The target is a RidA family protein from Pseudomonadota.

Target sequence: MIKRHRKHRIMHGAVEHNGVLYVGGHAADDISLGMKEQTRQICGKLDKLLAELDSDKSRILSARIYLSDMTRKEEMNEAWLEWIDGDDLPSRATIGGVDLGDPRRLIEVVIIAAKA

Starting antibody Fv, with heavy and light chains each numbered sequentially: VH: DVQLQESGPSLVKPSQTLSLTCSVTGDFDTSGAWSWIRKFPGNRLEYMGFVNGSGSAYYNPSLKSRISITRDTSKNQYYLDLNSVTTEDTATYYCANGVTEYWGQGTLVTVSA VL: DIVLTQSPATLSVTPGNSVSLSCRASQSVDEDLHWYQQKSHESPRLLIKYASDRDSGIPSRFSGSGSGTDFTLSINSVETEDFGMYFCQQDDSFPDTFGGGTKLEIK

This is the structural model for those sequences.
């Protein structure tokens, strides 16, 4: 059965099927911040969403990280590694040079996670 | 339909623990997130925290050292414990589902010597 | 914490007229902004979820709009049962936070 969560105008924040959560893209609340802080905000928003849907960051299966500027990847990695333990790292791809709509938006993250 | 009812003492002395129960009845839903929210005199609302279907709880940092939210799935009950209360904890306490579509009636708790 | 600022604090209106209530967030909350009505001695009642999605059973005279930081609740042709307190809430970032409320009262 497909369940849809956090209905927005053109998408749902997460869609659930067969115990798997397909989470929509997340960006920081305050895009005036640097890459490390925007990443931290995204991680916090993902923590909240996963908790509400009976999951957690150790259950993330896949992450796609979109950066407007690949030269800032290590700043993102620092925040990422503060957030997830090495034994729990998901599969991951980082794609740079992406137009995220606003030049201040440095990062957007898309994840797939398993429910508990 | 889901119905929520708060129960517990209406008067608690300073330094004691405030303990409330939310009883949930209705068709079905033990897997969702269940929240506690309080309304202070003067109409200020504060989100206190929630517990999810796995029993993991998440607390407002302003309350983190004093608050415990737990559940008993066999009874469809959700519990709030707030330690070391002061008169500033006087409020109407509500339980709600995590999306806040359903709220209990609220229970006024007064903290007074 | 994300601060939600509601304005005006009090809004006086003659029944039949239309009003708009404002909620502004200190940071973007995307569309994760909800509106509640609370009448005296009652629990909050969800009106609008996710900025613009009217909850089941809510009259069509209520509508919501906005995204990011600026949100509006509109009440078209206010009825006497609409007087009371209105709150916005964000659940984009933990902890959830509420606005200070707008009191809608008869002029």
């Amino acid at each position: 059965m497909i369940k849809r969560h956090r209905k927005h105008r053109i998408m749902h924040g997460a869609v659930e099927h067969n115990g798997v959560l397909y989470v929509g893209g997340h960006a920081a609340d305050d895009i005036s911040l640097g890459m490390k802080e925007q990443t931290r905000q995204i991680c916090g928003k993902l923590d909240k969403l996963l908790a509400e849907l009976d999951s957690d960051k150790s259950r993330i299966l896949s992450a796609r990280i979109y950066l407007s500027d690949m030269t800032r990847k290590e700043e993102m990695n620092e925040a990422w590694l503060e957030w997830i333990d090495g034994d729990d790292l998901p599969s991951r791809a980082t794609i740079g040079g992406v137009d995220l709509g606003d030049p201040r938006r440095l990062i957007e993250v898309v994840i797939i996670a398993a429910k508990a | 339909d889901v119905q929520l009812q708060e129960s517990g003492p209406s008067l608690v002395k300073p330094s004691q623990t405030l303990s409330l129960t939310c009883s949930v009845t209705g068709d079905f839903d033990t897997s969702g997130a269940w929240s506690w929210i309080r309304k202070f005199p003067g109409n200020r609302l504060e989100y206190m925290g929630f517990v999810n279907g796995s029993g993991s709880a998440y607390y407002n940092p302003s309350l983190k050292s004093r608050i415990s939210i737990t559940r008993d799935t066999s009874k469809n009950q959700y519990y709030l414990d707030l330690n070391s209360v002061t008169t500033e904890d006087t409020a109407t306490y509500y339980c709600a589902n995590g999306v806040t579509e359903y709220w209990g009636q609220g229970t006024l708790v007064t903290v007074s010597a | 914490d994300i601060v939600l600022t509601q304005s005006p604090a009090t809004l006086s209106v003659t029944p039949g007229n239309s009003v708009s209530l404002s909620c502004r967030a200190s940071q973007s909350v995307d569309e994760d902004l909800h509106w509640y009505q609370q009448k005296s001695h009652e629990s909050p009642r969800l009106l609008i979820k996710y900025a613009s999605d009217r909850d089941s059973g809510i009259p069509s005279r209520f509508s919501g709009s906005g995204s990011g930081t600026d949100f509006t609740l509109s009440i078209n042709s206010v009825e006497t049962e609409d007087f009371g307190m209105y709150f916005c809430q964000q659940d984009d970032s933990f902890p959830d936070t509420f606005g200070g409320g707008t009191k809608l009262e008869i002029k």

Every structure and every effect on binding described here is a computational prediction, not a measurement.

If heavy F50→V/light E31→Y is introduced, the binder is predicted to bind the target far worse. In the starting design, heavy F50 in CDR-H2 lies against the helical target residues A51 and E52. Light E31 in CDR-L1 rests on target H8 and R9 and hydrogen-bonds to the backbone of the latter. The variant cannot be placed reliably on the target. Valine has less reach than phenylalanine, and tyrosine lacks the carboxylate of glutamate, so either mutation could be responsible. Neither is kept.

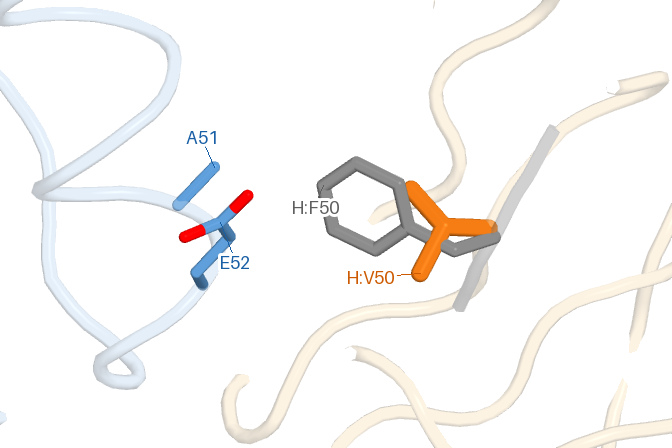
Heavy F50→V, laid onto the earlier design's pose beside target A51 and E52, with the old side chain gray, the new one orange and target residues blue. In every panel, a dashed line is a polar contact in that particular model; the text follows the consensus of the predictions, so the two can differ.

The binder is next altered by light D91→I, and its modelled grip is greatly loosened. Light D91 in CDR-L3 holds target R6 through both a salt bridge and a backbone hydrogen bond, although it also sits near the like charge of target E52. With isoleucine, no dependable bound structure emerges. Losing a counter-charge for the arginine probably costs more than any relief from repulsion, and the aspartate stays.

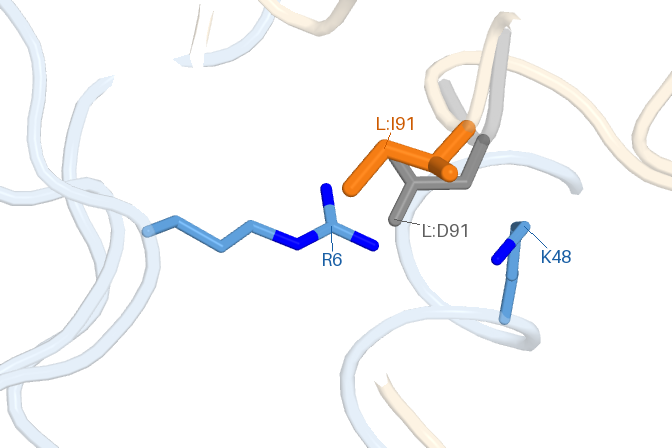
Light D91→I with target R6 and K48.

With light E31→Y/D91→G, the binder is expected to bind much less avidly. The tyrosine still touches target H8 but loses the contacts with target R9. The glycine makes a backbone hydrogen bond to target K48 and none of the former bonds to target R6, while light D32 loses its hydrogen bond to target H8. The result fits a need for an acid at light 91, though the tyrosine may share the cost. The starting design remains the best so far.

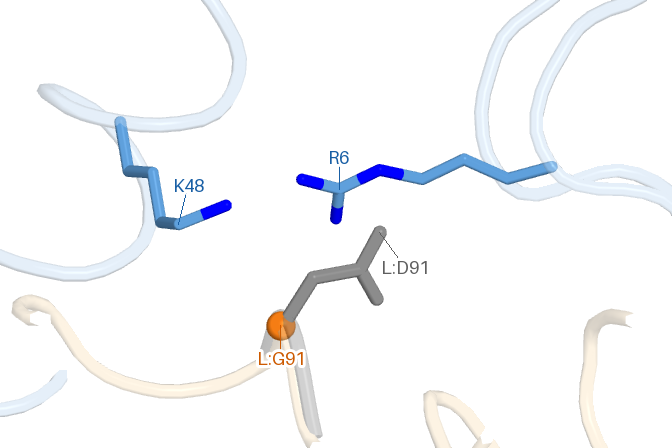
Light D91→G with target R6 and K48.

According to the structural model, light S93→T leaves binding about the same. Serine at this CDR-L3 position hydrogen-bonds to D29 in a target loop, and threonine does likewise. Elsewhere, light Y50 slips off target H8 and light D96 approaches the like charge of target E52. The shared hydroxyl plausibly explains the even result, with the extra methyl group bringing no evident benefit. Serine is retained.

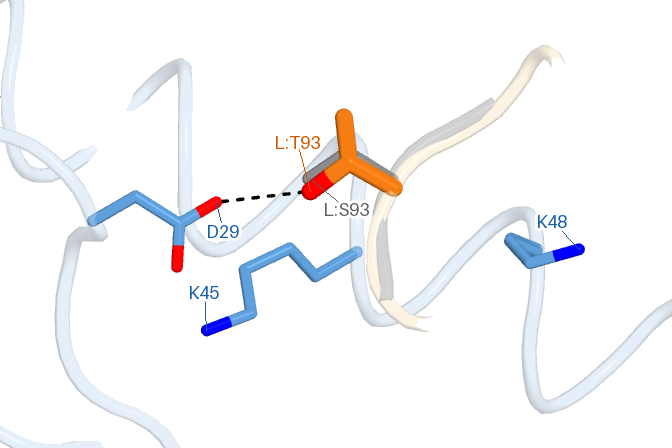
Light S93→T with target D29, K45 and K48.

Computed against the best design so far, heavy Y58→T is positive for binding. The CDR-H2 tyrosine lies against target A51, which the smaller threonine only grazes. Meanwhile, light D91 gains a backbone hydrogen bond to target K48, and light Y50 loses contact with target H8. Removing the ring may let the antibody settle differently, but the local contacts do not explain the gain. The mutation is carried forward.

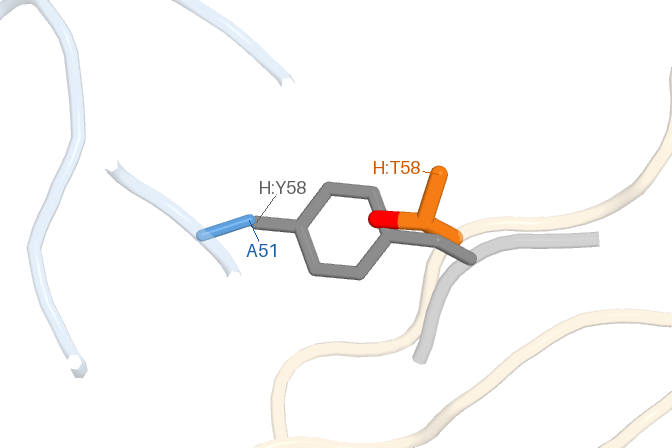
Heavy Y58→T with target A51.

Given light S93→R, the model expects sharply diminished binding. Arginine might seem a natural partner for target D29, to which the serine hydrogen-bonds, yet the variant has no trustworthy placement on the target. Target K45 and K48 are also in this neighbourhood, so a long cationic side chain may meet repulsion or simply lack room. The mutation is dropped.

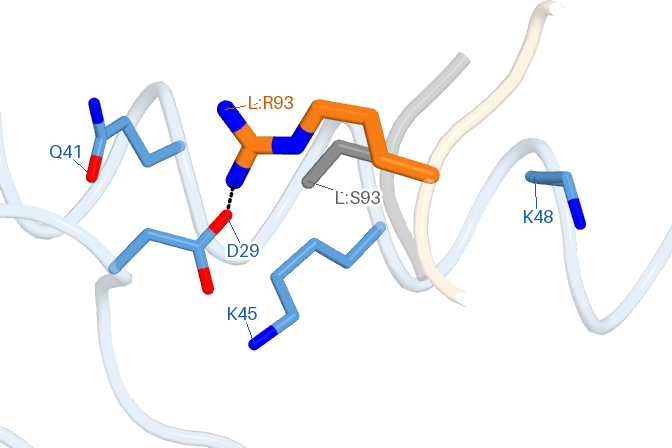
Light S93→R with target D29, Q41, K45 and K48.

If light D32→E is made, predicted binding is far worse. Light D32 in CDR-L1 serves two residues of one target loop, forming a salt bridge with R6 and a hydrogen bond with H8. Glutamate keeps the charge and adds only a methylene group, but the modelled complex becomes uncertain. This suggests that the position of the carboxylate matters as well as its presence, and aspartate is kept.

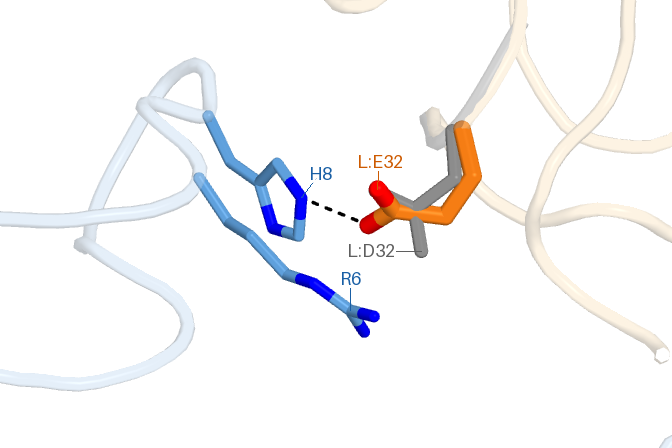
Light D32→E with target R6 and H8.

The next variant carries heavy A57→T/light S93→E, and its computed hold on the target is loosened. Heavy 57 in CDR-H2 makes no persistent target contact in either form. At light 93, the hydrogen bond to target D29 gives way to a contact between two acids. Light D91 also loses its backbone bond to target K48, although light D53 gains a salt bridge with target K7 and light Y50 returns to target H8. Charge repulsion is a likely cause, but the two mutations are not separated. Both are set aside.

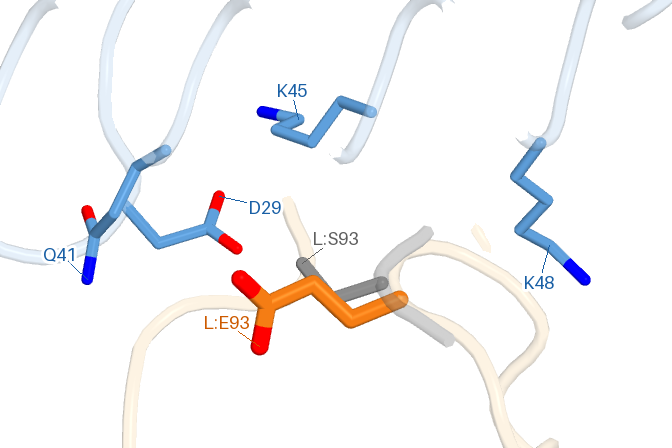
Light S93→E with target D29, Q41, K45 and K48.

With light D53→N, the binder is predicted to bind more avidly. The CDR-L2 aspartate only brushes target K7, whereas asparagine hydrogen-bonds to that residue's backbone. An amide can donate a hydrogen bond as a carboxylate cannot, which may explain why the neutral residue does better even beside a lysine. Light S28 also gains a backbone-to-backbone bond with target D29, and light Y50 regains contact with target H8. The mutation joins heavy Y58→T in the best design so far.

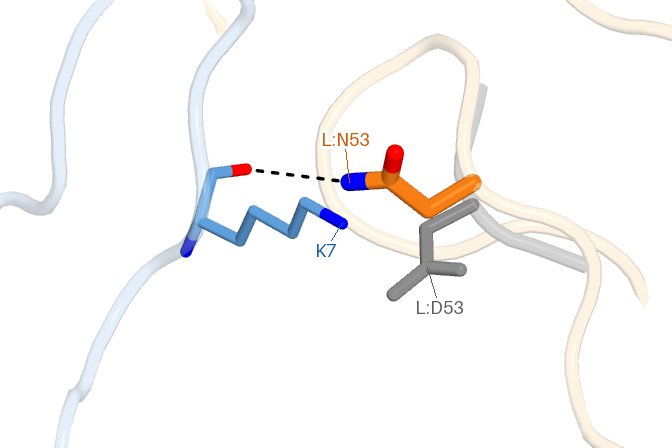
Light D53→N with target K7.

In the structural model, light D92→N leaves binding essentially unaffected. This CDR-L3 aspartate has mixed surroundings: it forms a salt bridge with target K45 but lies close to the acidic target D29. Asparagine gives up the bridge and hydrogen-bonds to target D29 instead. The lost attraction appears to be balanced by the new bond and the relieved repulsion. The mutation is not adopted.

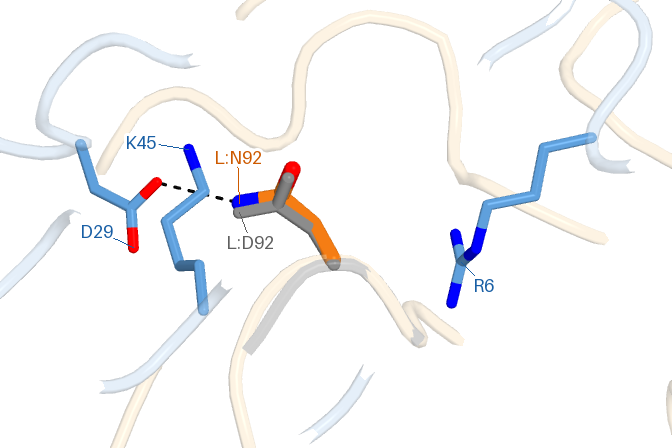
Light D92→N with target R6, D29 and K45.

Compared with the best design so far, light D32→E/D91→T is computed to be strongly negative for binding. The glutamate still hydrogen-bonds to target H8, and the threonine keeps the backbone bond to target K48, but neither forms a salt bridge with target R6. A bridge between heavy D29 and target K3 also disappears. Stripping the arginine of both acidic partners is the likeliest explanation, in line with the earlier variants at these positions. Both aspartates stay.

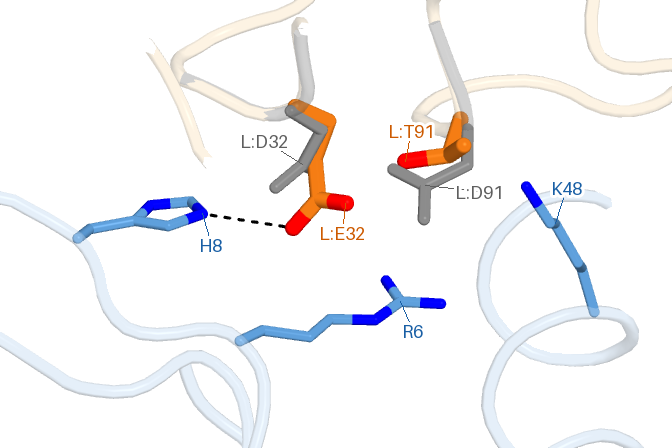
Light D32→E/D91→T with target R6, H8 and K48.

Given heavy S31→I/S54→H, the model expects much weaker binding. Heavy S31 in CDR-H1 skims target K3, D54 and K115, while isoleucine finds no lasting contact. Histidine at heavy 54 in CDR-H2 keeps the backbone hydrogen bond to target D54, adds another through its side chain, and leans on target D54 and A116. Light S28 loses its backbone bond with target D29. These contacts do not readily explain so large a decline, and they show that added contacts need not improve a design. Both serines are retained.

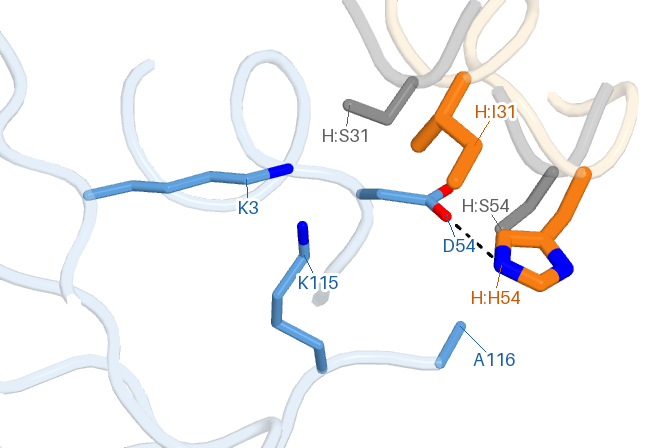
Heavy S31→I/S54→H with target K3, D54, K115 and A116.

If light D32→N is made, the binder is expected to bind far worse. Asparagine is nearly the size and shape of aspartate and could in principle still hydrogen-bond to target H8, but it cannot form the salt bridge with target R6. No reliable complex is obtained. Taken with the glutamate variant, this implies that the site needs both a negative charge and a short side chain. The mutation is discarded.

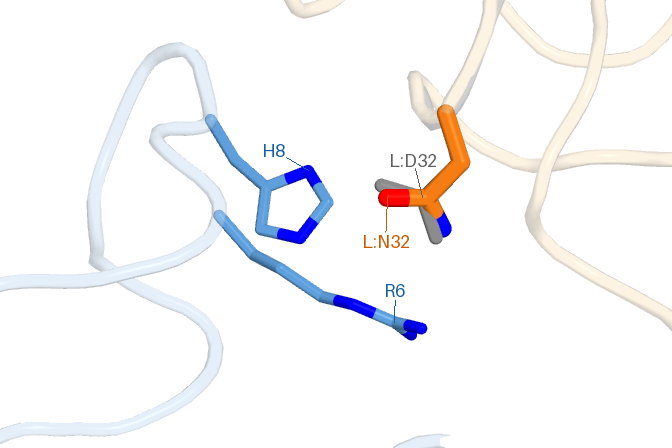
Light D32→N with target R6 and H8.

The binder is then altered by light D32→G, which greatly weakens its predicted grip. Glycine keeps neither of the bonds to target R6 and H8. Light D91, though unchanged, also loses its salt bridge and backbone bond to target R6, and new contacts from heavy N52 to target A51 and from light N53 to target K7 do not compensate. Light D32 may therefore help hold the arginine where light D91 can reach it. The aspartate again remains.

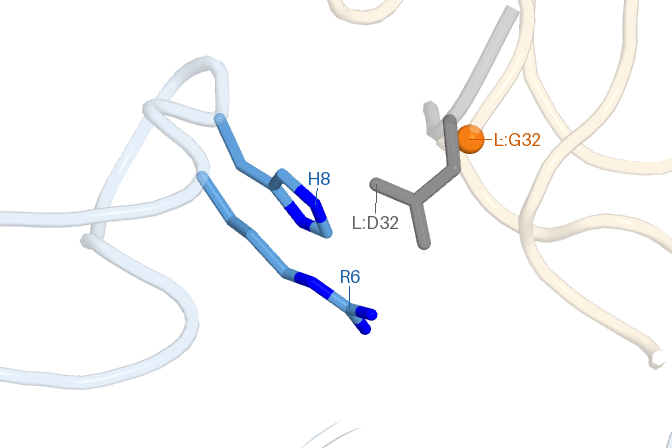
Light D32→G with target R6 and H8.

With light S28→I/F94→L, the modelled binder engages the target more avidly. Isoleucine at light 28 in CDR-L1 preserves the backbone-to-backbone bond with target D29 and adds packing against target D29 and I31. Leucine at light 94 in CDR-L3 lies against target K48, as phenylalanine does, and the framework residue light I2 now touches target D29. Added nonpolar contact along this target loop is a plausible source of the gain, but neither mutation is tested alone. Both are carried forward.

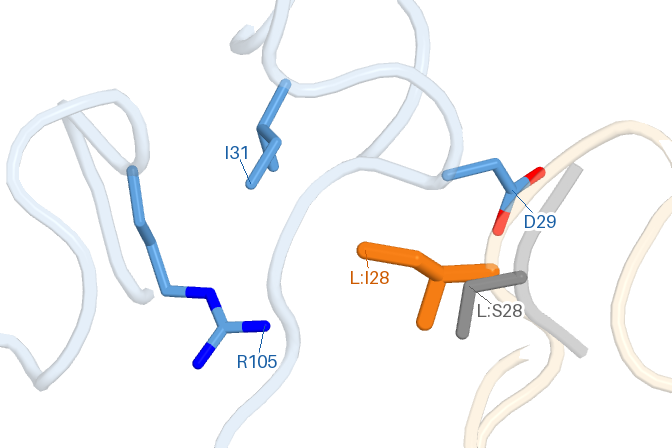
Light S28→I with target D29, I31 and R105.

According to the model, light Y50→N makes little difference to binding. The CDR-L2 tyrosine spans target R6, K7 and H8, and asparagine still covers the first two. Light N53 gains packing against target K7, while light Q27 loses contact with target D30. The aromatic ring thus seems dispensable, but replacing it brings no advantage, and tyrosine stays.

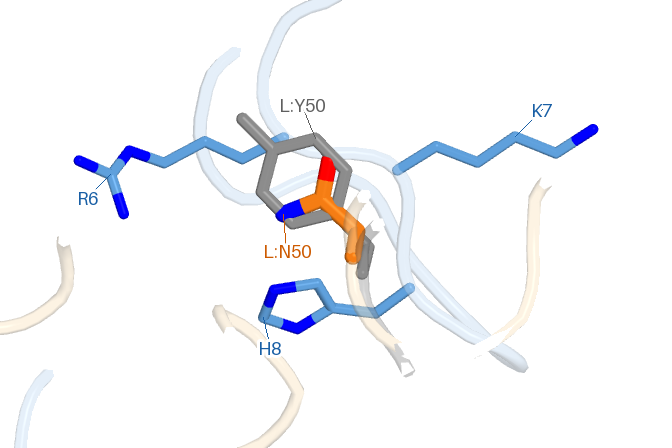
Light Y50→N with target R6, K7 and H8.

Computed against the best design so far, light Y50→R/D92→Y is strongly unfavorable for binding. The variant has no convincing bound arrangement, so its contacts cannot be read. Arginine would bring positive charge to the basic stretch of target R6, K7 and H8 where light Y50 rests. Tyrosine at light 92 would replace the salt bridge to target K45 with a bulky ring. Since asparagine is tolerated at each position, added charge or bulk is a likelier cause than the loss of the old contacts. Neither mutation is kept.

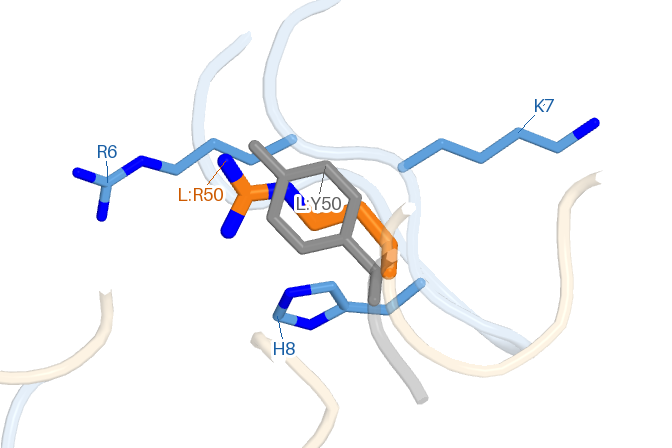
Light Y50→R with target R6, K7 and H8.

The best design overall carries heavy Y58→T and light S28→I/D53→N/F94→L. It is predicted to bind far better than the starting design, and its interface is modelled with confidence.

Final sequence: VH: DVQLQESGPSLVKPSQTLSLTCSVTGDFDTSGAWSWIRKFPGNRLEYMGFVNGSGSATYNPSLKSRISITRDTSKNQYYLDLNSVTTEDTATYYCANGVTEYWGQGTLVTVSA VL: DIVLTQSPATLSVTPGNSVSLSCRASQIVDEDLHWYQQKSHESPRLLIKYASNRDSGIPSRFSGSGSGTDFTLSINSVETEDFGMYFCQQDDSLPDTFGGGTKLEIK

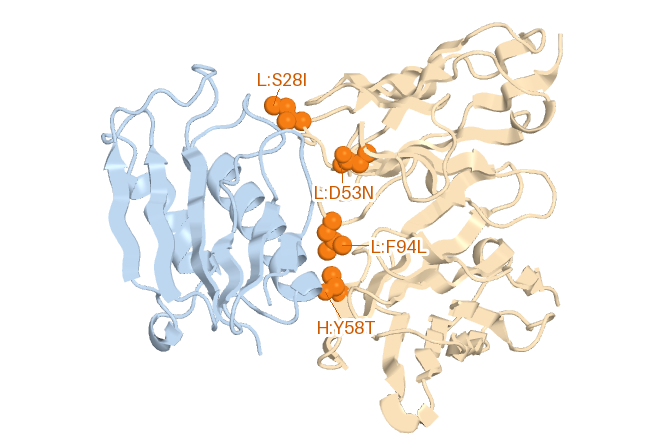
The whole final complex, with the target pale blue, the binder pale orange and the side chains that differ from the start shown as orange spheres.

Above all, the predictions favor a binder that meets target R6 with two aspartates, light D32 and D91. Light 32, which also bonds to target H8, tolerates neither a longer acid, a neutral amide nor glycine, and every variant lacking the acid at light 91 fares far worse. Acid is not preferred everywhere along this basic loop, however. Asparagine at light 53, bonded to the backbone of target K7, does better than aspartate, and light 50 accepts either tyrosine or asparagine.

Around target D29, K45 and K48, where opposite charges lie close together, the predictions favor a small hydroxyl side chain at light 93 and either aspartate or asparagine at light 92. Isoleucine at light 28 and leucine at light 94 are favored as a pair, lying against target I31 and K48 respectively, while the unvaried light D96 forms a salt bridge with that lysine. On the heavy chain, F50 covers target A51 and E52, and threonine is preferred to tyrosine at position 58.

The clearest things to avoid are disturbing the aspartates at target R6 and placing a long charged side chain at light 93. Heavy F50→V, heavy S31→I/S54→H, light E31→Y and light Y50→R/D92→Y also call for caution, although the predicted losses for these come only from paired mutations.